# Mutating a minibinder against a SiaC family protein

The target is a SiaC family regulatory phosphoprotein domain-containing protein from Bacteroidales.

Target sequence: MGFLVEETKITPFVSIEEGKITMKGRSIPEDSFEFYDPVLRACQDYVLNPPPNTEIIIHLDYVNSGSKKFLTNILTVFEGSYLQGNNYSIKWYYDVDDESIHDLGNDLKGIIKIPIQVILCDD

Starting binder: QSFDSALIILLKNFARQLFILEYAFVNFGDGDDDDEDDERQYESLKASYARLFAKQLRQRLRRRRRRRRR

The two are predicted to dock like this:
């Protein structure tokens, strides 16, 4: 079954379903550990018995420093599964004029071995 | 796949997770912010990877035991 966190003004929507993982919105929690710890645990449970193919879709419009660290580590959990032979793909969307999210996507693309498509969300 | 090969893969993954943890804290920090929060976040993520490693190792050991009983 799935894992679901509803979006708030300061935390993103998170959905973990078999084969599809979605994160969308603003990530500026006051305590990044408090928000992300259950997300990270759900990701770690996912990779214990993953399906053969998983699409990860990320569309964030602001990410604070703590969130960047947890997000990077979440992707690294899936990367470990990818290196074990399971297929993953990441679609990283950024909005027009959001150089911060665009740059973060490119930074992650440069270090995470899962293929990352950095995609301009045009409207 | 042999247990030794599976263990090597888990150890390499764990080492890479620790490398990426360090990378994130060096490159995604906001500078002279709250050092106590950064250290707490770092230690929590490190502990989380150690827990994941332990779970994956335990899972592999259970699979190995089932194969040997046959």
């Amino acid at each position: 079954m799935g894992f679901l966190v509803e979006e708030t003004k300061i935390t993103p929507f998170v959905s973990i379903e078999e084969g599809k993982i979605t994160m969308k919105g603003r990530s500026i929690p006051e305590d990044s550990f408090e928000f992300y710890d259950p997300v990270l645990r759900a990701c770690q449970d996912y990779v214990l018995n993953p399906p053969p193919n998983t699409e990860i879709i990320i569309h964030l419009d602001y990410v604070n420093s703590g969130s960047k660290k947890f997000l990077t580590n979440i992707l690294t959990v899936f990367e470990g599964s990818y290196l074990q032979g399971n297929n993953y793909s990441i679609k990283w969307y950024y909005d027009v004029d959001d150089e911060s999210i665009h740059d973060l996507g490119n930074d992650l693309k440069g270090i995470i071995k899962i293929p990352i498509q950095v995609i301009l969300c045009d409207d | 796949q042999s247990f030794d090969s599976a263990l090597i893969i888990l150890l390499k993954n764990f080492a890479r997770q620790l490398f990426i943890l360090e990378y994130a804290f060096v490159n995604f920090g906001d500078g002279d912010d709250d050092d106590e929060d950064d250290e707490r976040q770092y230690e929590s993520l490190k502990a989380s990877y150690a827990r994941l490693f332990a779970k994956q190792l335990r899972q592999r050991l259970r699979r190995r035991r089932r194969r040997r009983r046959r």

Every complex described here is a model, and every binding outcome is a prediction rather than a measurement.

## Trial 1: Binder position 13

With histidine in place of Asn13, the interface is predicted to be less stable than in the starting design, which remains the current lead. Asn13, in the binder's first helix, touches target Gly80 and hydrogen-bonds to its backbone. Histidine bonds to target Gln84 instead, apparently a poor trade.

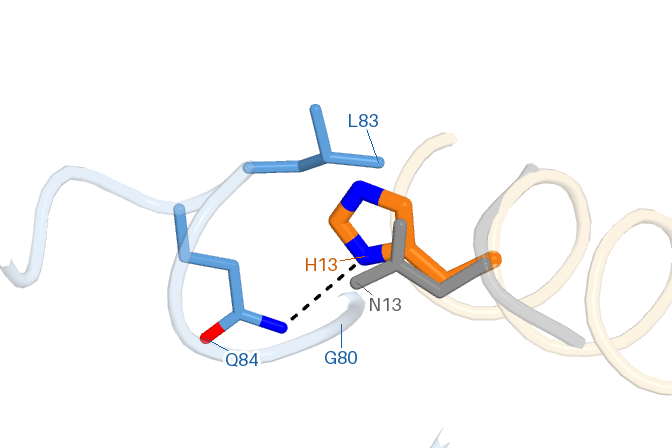
Histidine (orange) in place of Asn13 (gray), with target Gly80, Leu83 and Gln84 (blue). In every panel, a dashed line is a polar contact in that particular model; a bond that most other predictions lack is treated as absent in the text.

## Trial 2: Binder position 52

Proline in place of Leu52 gives far lower estimated affinity than the current lead. The leucine rests against target Gln44 and Val77, while the variant has no reliable modeled placement. Proline lacks a backbone NH and probably distorts the binder's second helix here.

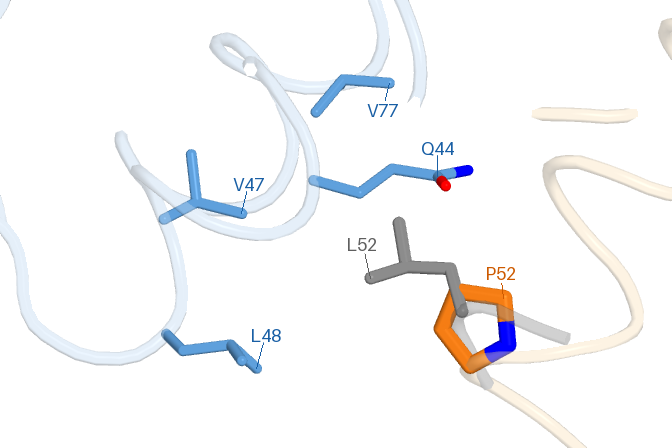
Proline in place of Leu52, near target Gln44, Val47, Leu48 and Val77.

## Trial 3: Binder position 13

Isoleucine in place of Asn13 improves predicted target engagement and becomes the current lead. It gives up the backbone hydrogen bond but covers target Gly80, Leu83 and Gln84. Glycine leaves room on a helix surface, which a branched hydrophobic side chain plausibly fills better than asparagine or histidine. Elsewhere, binder Arg60 gains a hydrogen bond to target Gln84, and binder Leu52 loses touch with target Val77.

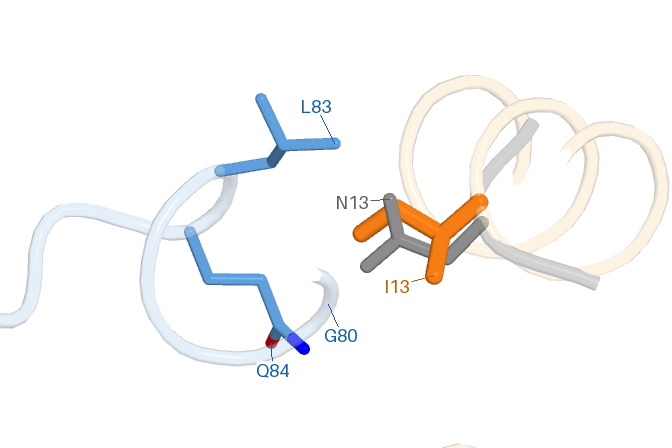
Isoleucine in place of Asn13, beside target Gly80, Leu83 and Gln84.

## Trial 4: Binder position 41

The modeled interface with aspartate in place of Gln41 is plausibly more stable, so this mutation is carried forward too. Both side chains lie against target Phe70, and binder Asp30 gains a backbone hydrogen bond to target Ser65. The negative charge might suit nearby target Lys69, but no salt bridge appears, so the reason is uncertain.

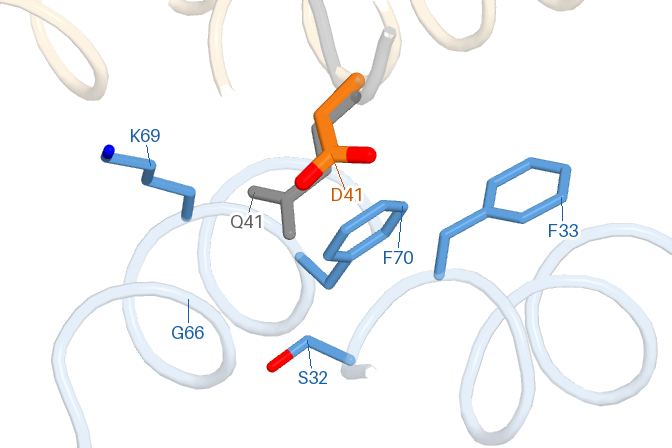
Aspartate in place of Gln41, near target Phe33, Lys69 and Phe70.

## Trial 5: Binder position 21

Phenylalanine in place of Leu21 puts estimated affinity far below the current lead's. Either residue only grazes target Asn73. Binder Lys55 gains a salt bridge to target Asp45, while the bond from binder Asp30 to target Ser65 disappears. These shifts hardly explain so large a drop, though the ring may crowd the binder's own helices.

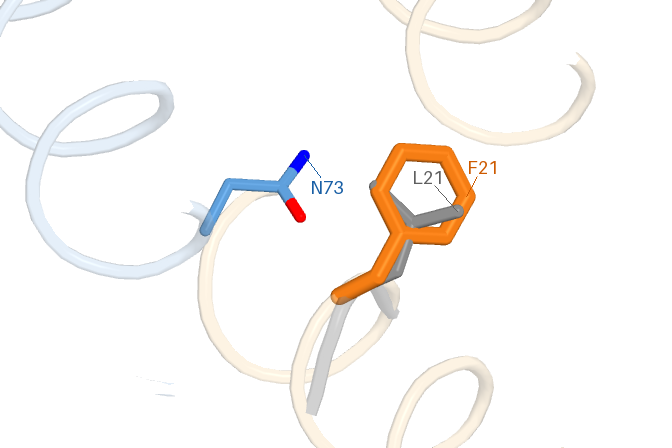
Phenylalanine in place of Leu21, near target Asn73.

## Trial 6: Binder position 58

Alanine in place of Arg58 leaves predicted engagement comparable to the current lead's, and is not kept. Neither side chain has a lasting contact with the target, which likely explains the tolerance.

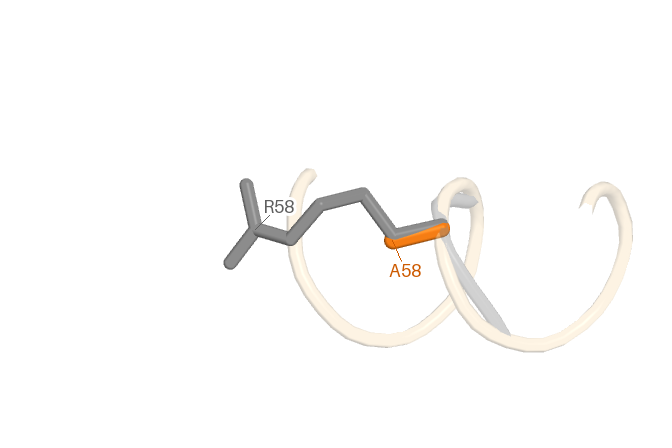
Alanine in place of Arg58, with no target residue close enough to show.

## Trial 7: Binder positions 16, 40 and 45

With threonine in place of Arg16, leucine in place of Arg40 and threonine in place of Leu45, the interface is predicted to be far less stable. The variant cannot be placed reliably. In the current lead, Arg16 forms a salt bridge with target Glu79 and bonds to the backbone of target Ile111. Arg40 pairs with target Asp31, and Leu45 sits against target Phe70 and Asn73. Charge pairing and hydrophobic surface are removed together, so no single mutation can be blamed.

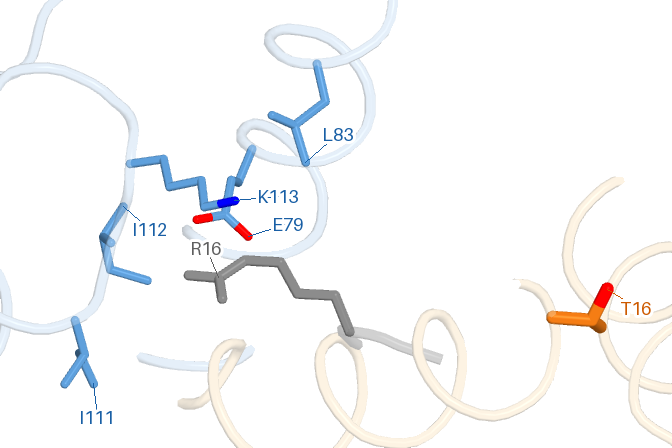
Threonine in place of Arg16, with the variant laid onto the earlier pose near target Glu79, Ile111 and Lys113.

## Trial 8: Binder position 13

The variant with glycine in place of Ile13 has far lower estimated affinity than the current lead. Coverage of target Gly80, Leu83 and Gln84 shrinks to a faint touch on Leu83. Binder Ile9 now reaches target Gln84, but binder Arg60 loses its bond there. Glycine probably leaves the patch unfilled and may also loosen the helix.

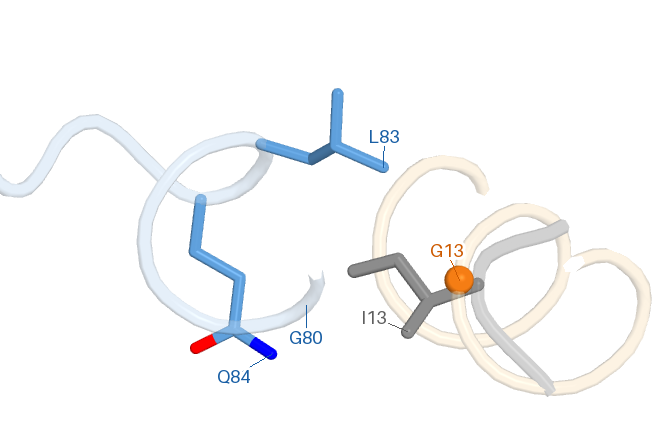
Glycine in place of Ile13, beside target Gly80, Leu83 and Gln84.

## Trial 9: Binder position 36

Glycine in place of Glu36 has little effect on predicted engagement, so the current lead stands. Neither residue holds on to the target. Binder Asp30 loses its bond to target Ser65 at no evident cost, suggesting that this bond matters little.

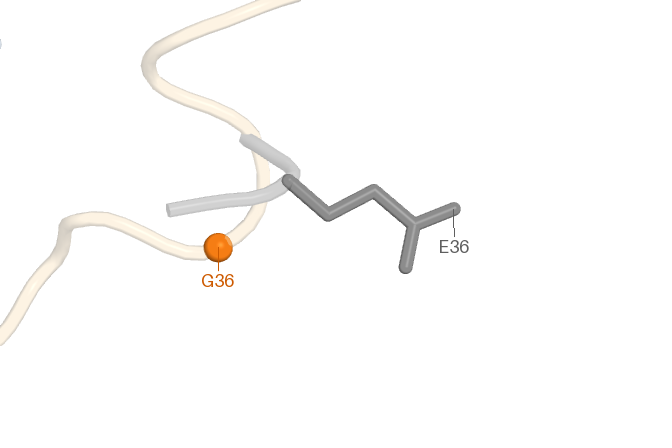
Glycine in place of Glu36, with the old binder laid onto the new pose and no target residue close enough to show.

## Trial 10: Binder position 33

With glutamate in place of Asp33, the modeled interface is about as stable as before, and the current lead is unchanged. The aspartate, in the binder's loop, makes no persistent target contact, whereas the longer glutamate forms a salt bridge with target Lys69. Exposed salt bridges often gain little because water competes for both charges, which may apply here.

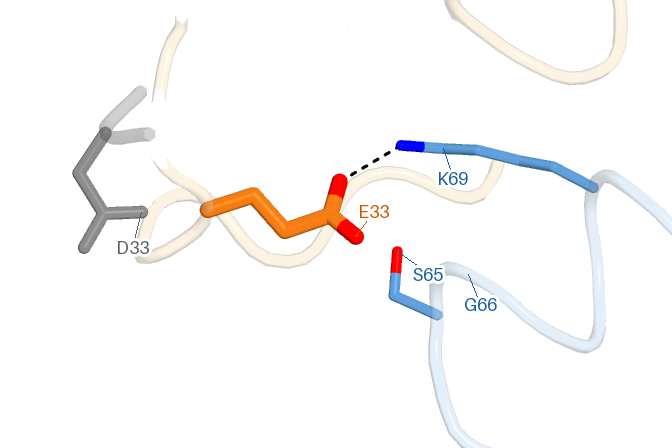
Glutamate in place of Asp33, with the old binder laid onto the new pose near target Ser65, Gly66 and Lys69.

## Trial 11: Binder position 63

Histidine in place of Arg63 gives an estimated affinity close to the current lead's, and is not adopted. Arginine only brushes target Leu48 and Asn49, and histidine loses even that. The bond from binder Asp30 to target Ser65 again drops out harmlessly.

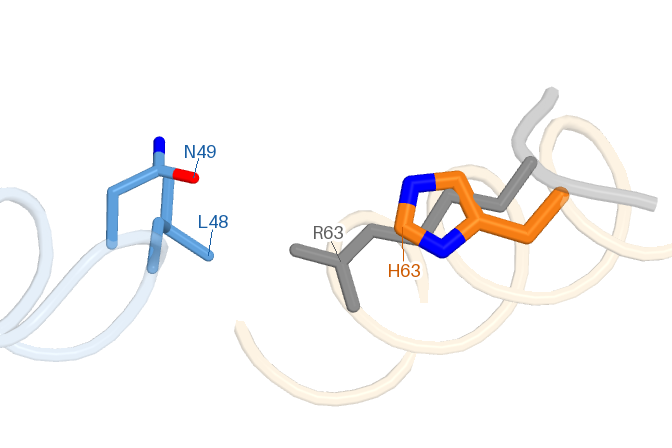
Histidine in place of Arg63, near target Leu48 and Asn49.

## Trial 12: Binder positions 20, 29 and 33

Methionine in place of Ile20, threonine in place of Gly29 and glutamate in place of Asp33 together improve predicted engagement, and all three enter the current lead. Ile20 touches target Thr76, while the longer, flexible methionine also reaches the hydrophobic Ile111 and Ile112. Gly29 only skims target Ser65 and Lys69, but threonine hydrogen-bonds to Lys69. Glu33 pairs with that lysine and bonds to Ser65.

The gain comes even though binder Phe28 loses contact with target Thr72 and Leu108, and binder Asp30 loses its Ser65 bond. Glu33 alone was neutral, so the other mutations or the combination probably matter, but their shares cannot be separated.

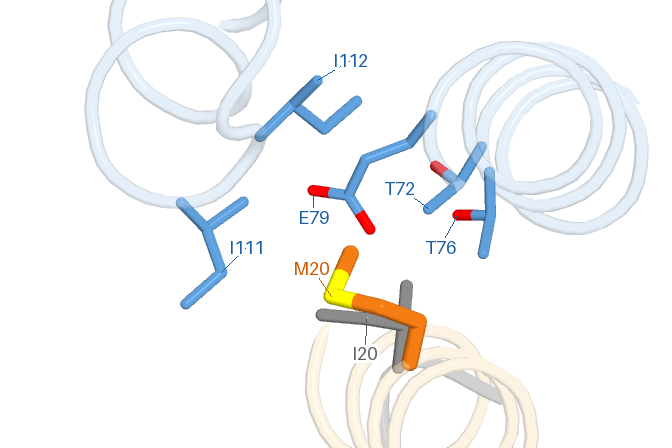
Methionine in place of Ile20, near target Thr76, Ile111 and Ile112.

## Trial 13: Binder position 45

The interface with valine in place of Leu45 is predicted to be about as stable as before, so leucine stays. Both contact target Phe70 and Asn73, suggesting that a smaller hydrophobic side chain is enough here.

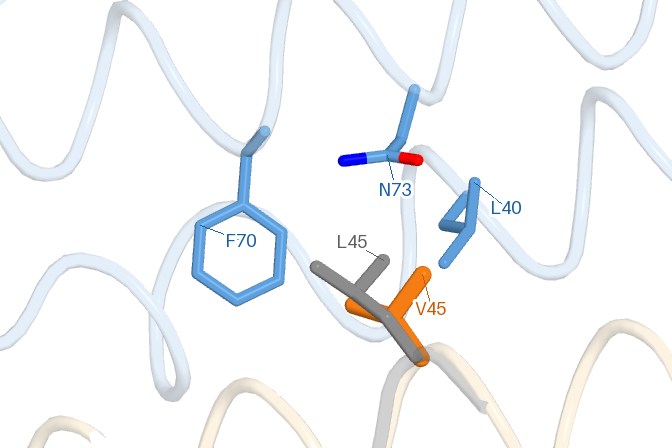
Valine in place of Leu45, near target Leu40, Phe70 and Asn73.

## Trial 14: Binder positions 10, 52 and 60

With methionine in place of Leu10, tyrosine in place of Leu52 and serine in place of Arg60, estimated affinity falls below the current lead's. Position 10 only grazes target Gln84 either way. Tyrosine keeps target Gln44 but exchanges Val47 for Leu48, and serine loses arginine's hydrogen bond to Gln84.

Binder Ala24 gains contact with target Lys69, but binder Ser48 loses its backbone bond to target Gln44, and binder Gln59 loses its bonds to target Leu48 and Asn49. The bulky tyrosine may displace the second helix, though this trial does not isolate it.

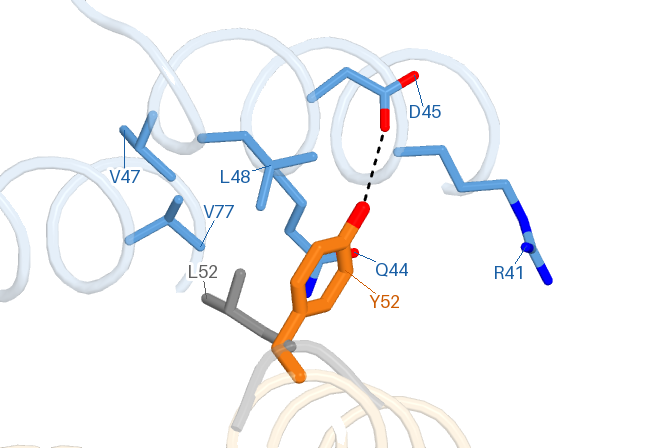
Tyrosine in place of Leu52, near target Gln44, Val47 and Leu48.

## Trial 15: Binder position 64

Serine in place of Arg64 leaves predicted engagement essentially unchanged, and is not retained. Neither residue contacts the target consistently. Binder Ile13 slips off target Leu83 without an apparent penalty.

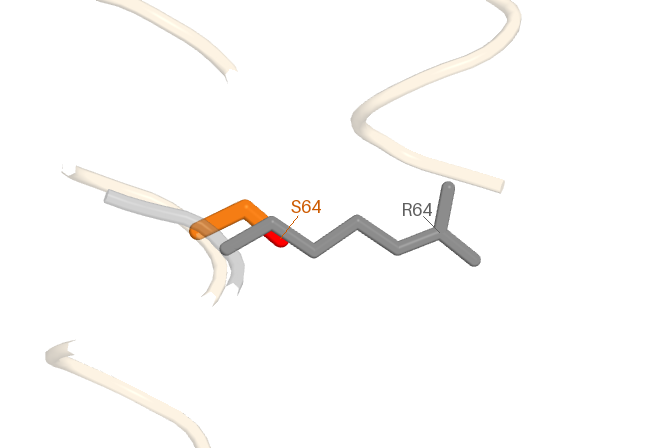
Serine in place of Arg64, with no target residue close enough to show.

## Trial 16: Binder positions 30, 41 and 52

With histidine in place of Asp30, leucine in place of Asp41 and histidine in place of Leu52, the modeled interface is less stable than the current lead's. His30 remains peripheral, brushing target Lys68 as well as Ser65. Leu41 adds target Phe33 to the Phe70 contact, while His52 keeps target Gln44 but loses Val47.

Elsewhere, binder Ala24 and Lys55 gain contacts with target Lys69 and Asp45, respectively. Binder Ile13, Arg16 and Leu45 lose theirs with target Leu83, Lys113 and Asn73. Poorer hydrophobic fit at position 52 could contribute, but so could losing Asp41.

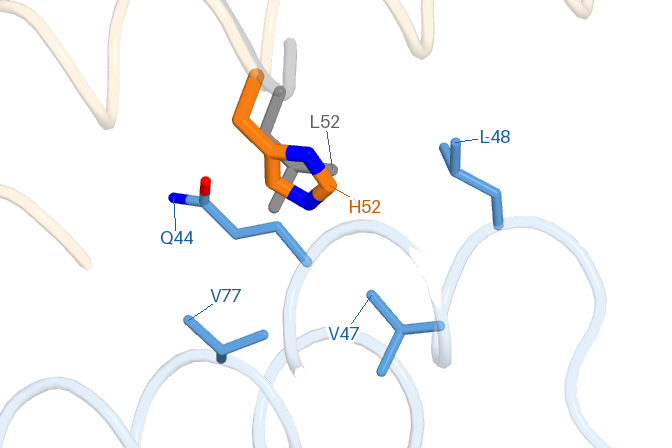
Histidine in place of Leu52, near target Gln44, Val47 and Leu48.

## Trial 17: Binder position 24

Glutamate in place of Ala24 gives far lower estimated affinity than the current lead, and is dropped. Alanine fits against target Thr72, whereas the variant has no dependable modeled position. A longer, charged side chain is probably hard to bury so near target Leu108 and Ile111.

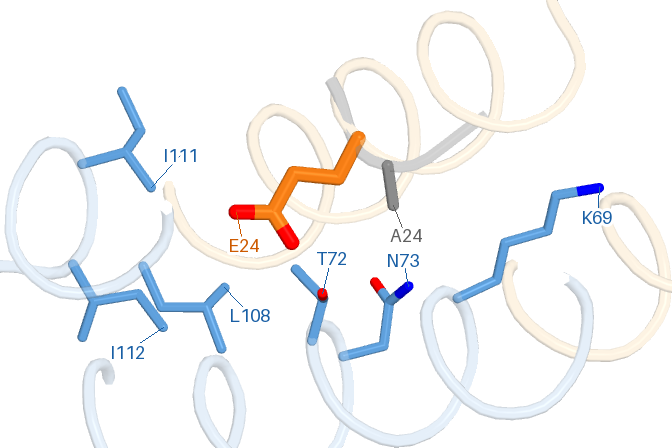
Glutamate in place of Ala24, with the variant laid onto the earlier pose near target Lys69, Thr72, Leu108 and Ile111.

## The final design and what the target favors

The best design overall comes from trial 12 and carries Ile13, Met20, Thr29, Glu33 and Asp41. Its interface is modeled with confidence, and it is predicted to bind far better than the starting design.

Final binder: QSFDSALIILLKIFARQLFMLEYAFVNFTDGDEDDEDDERDYESLKASYARLFAKQLRQRLRRRRRRRRR

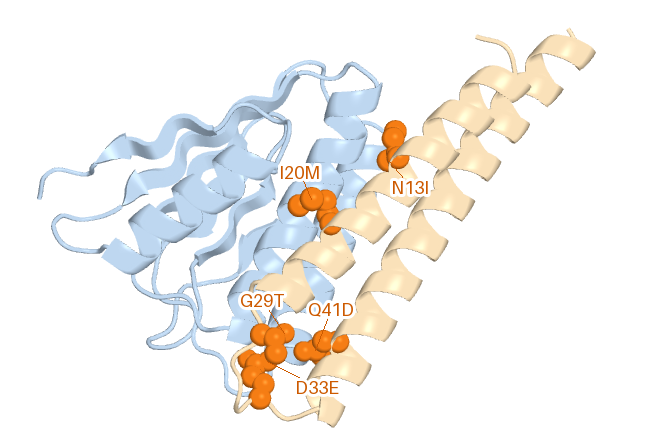
The final complex, with the target pale blue, the binder pale orange and side chains that differ from the start as orange spheres.

On the binder's first helix, the predictions favor a branched hydrophobic residue at 13 over target Gly80 and Leu83, and a small one at 24 against target Thr72. They also favor Met20 reaching toward target Ile111 and Ile112, together with polar Thr29 and acidic Glu33 in the loop by target Lys69, though only as a set.

On the second helix, they favor aspartate at 41 and accept leucine or valine at 45, both by target Phe70. Leucine is the safest choice at 52, since every variant replacing it fares worse. Binder Arg16 and Arg40, paired with target Glu79 and Asp31, look worth keeping, although neither is tested alone. Binder positions 36, 58, 63 and 64 tolerate the substitutions tried.

The predictions argue against glycine or histidine at binder position 13, phenylalanine at 21, glutamate at 24 and proline at 52.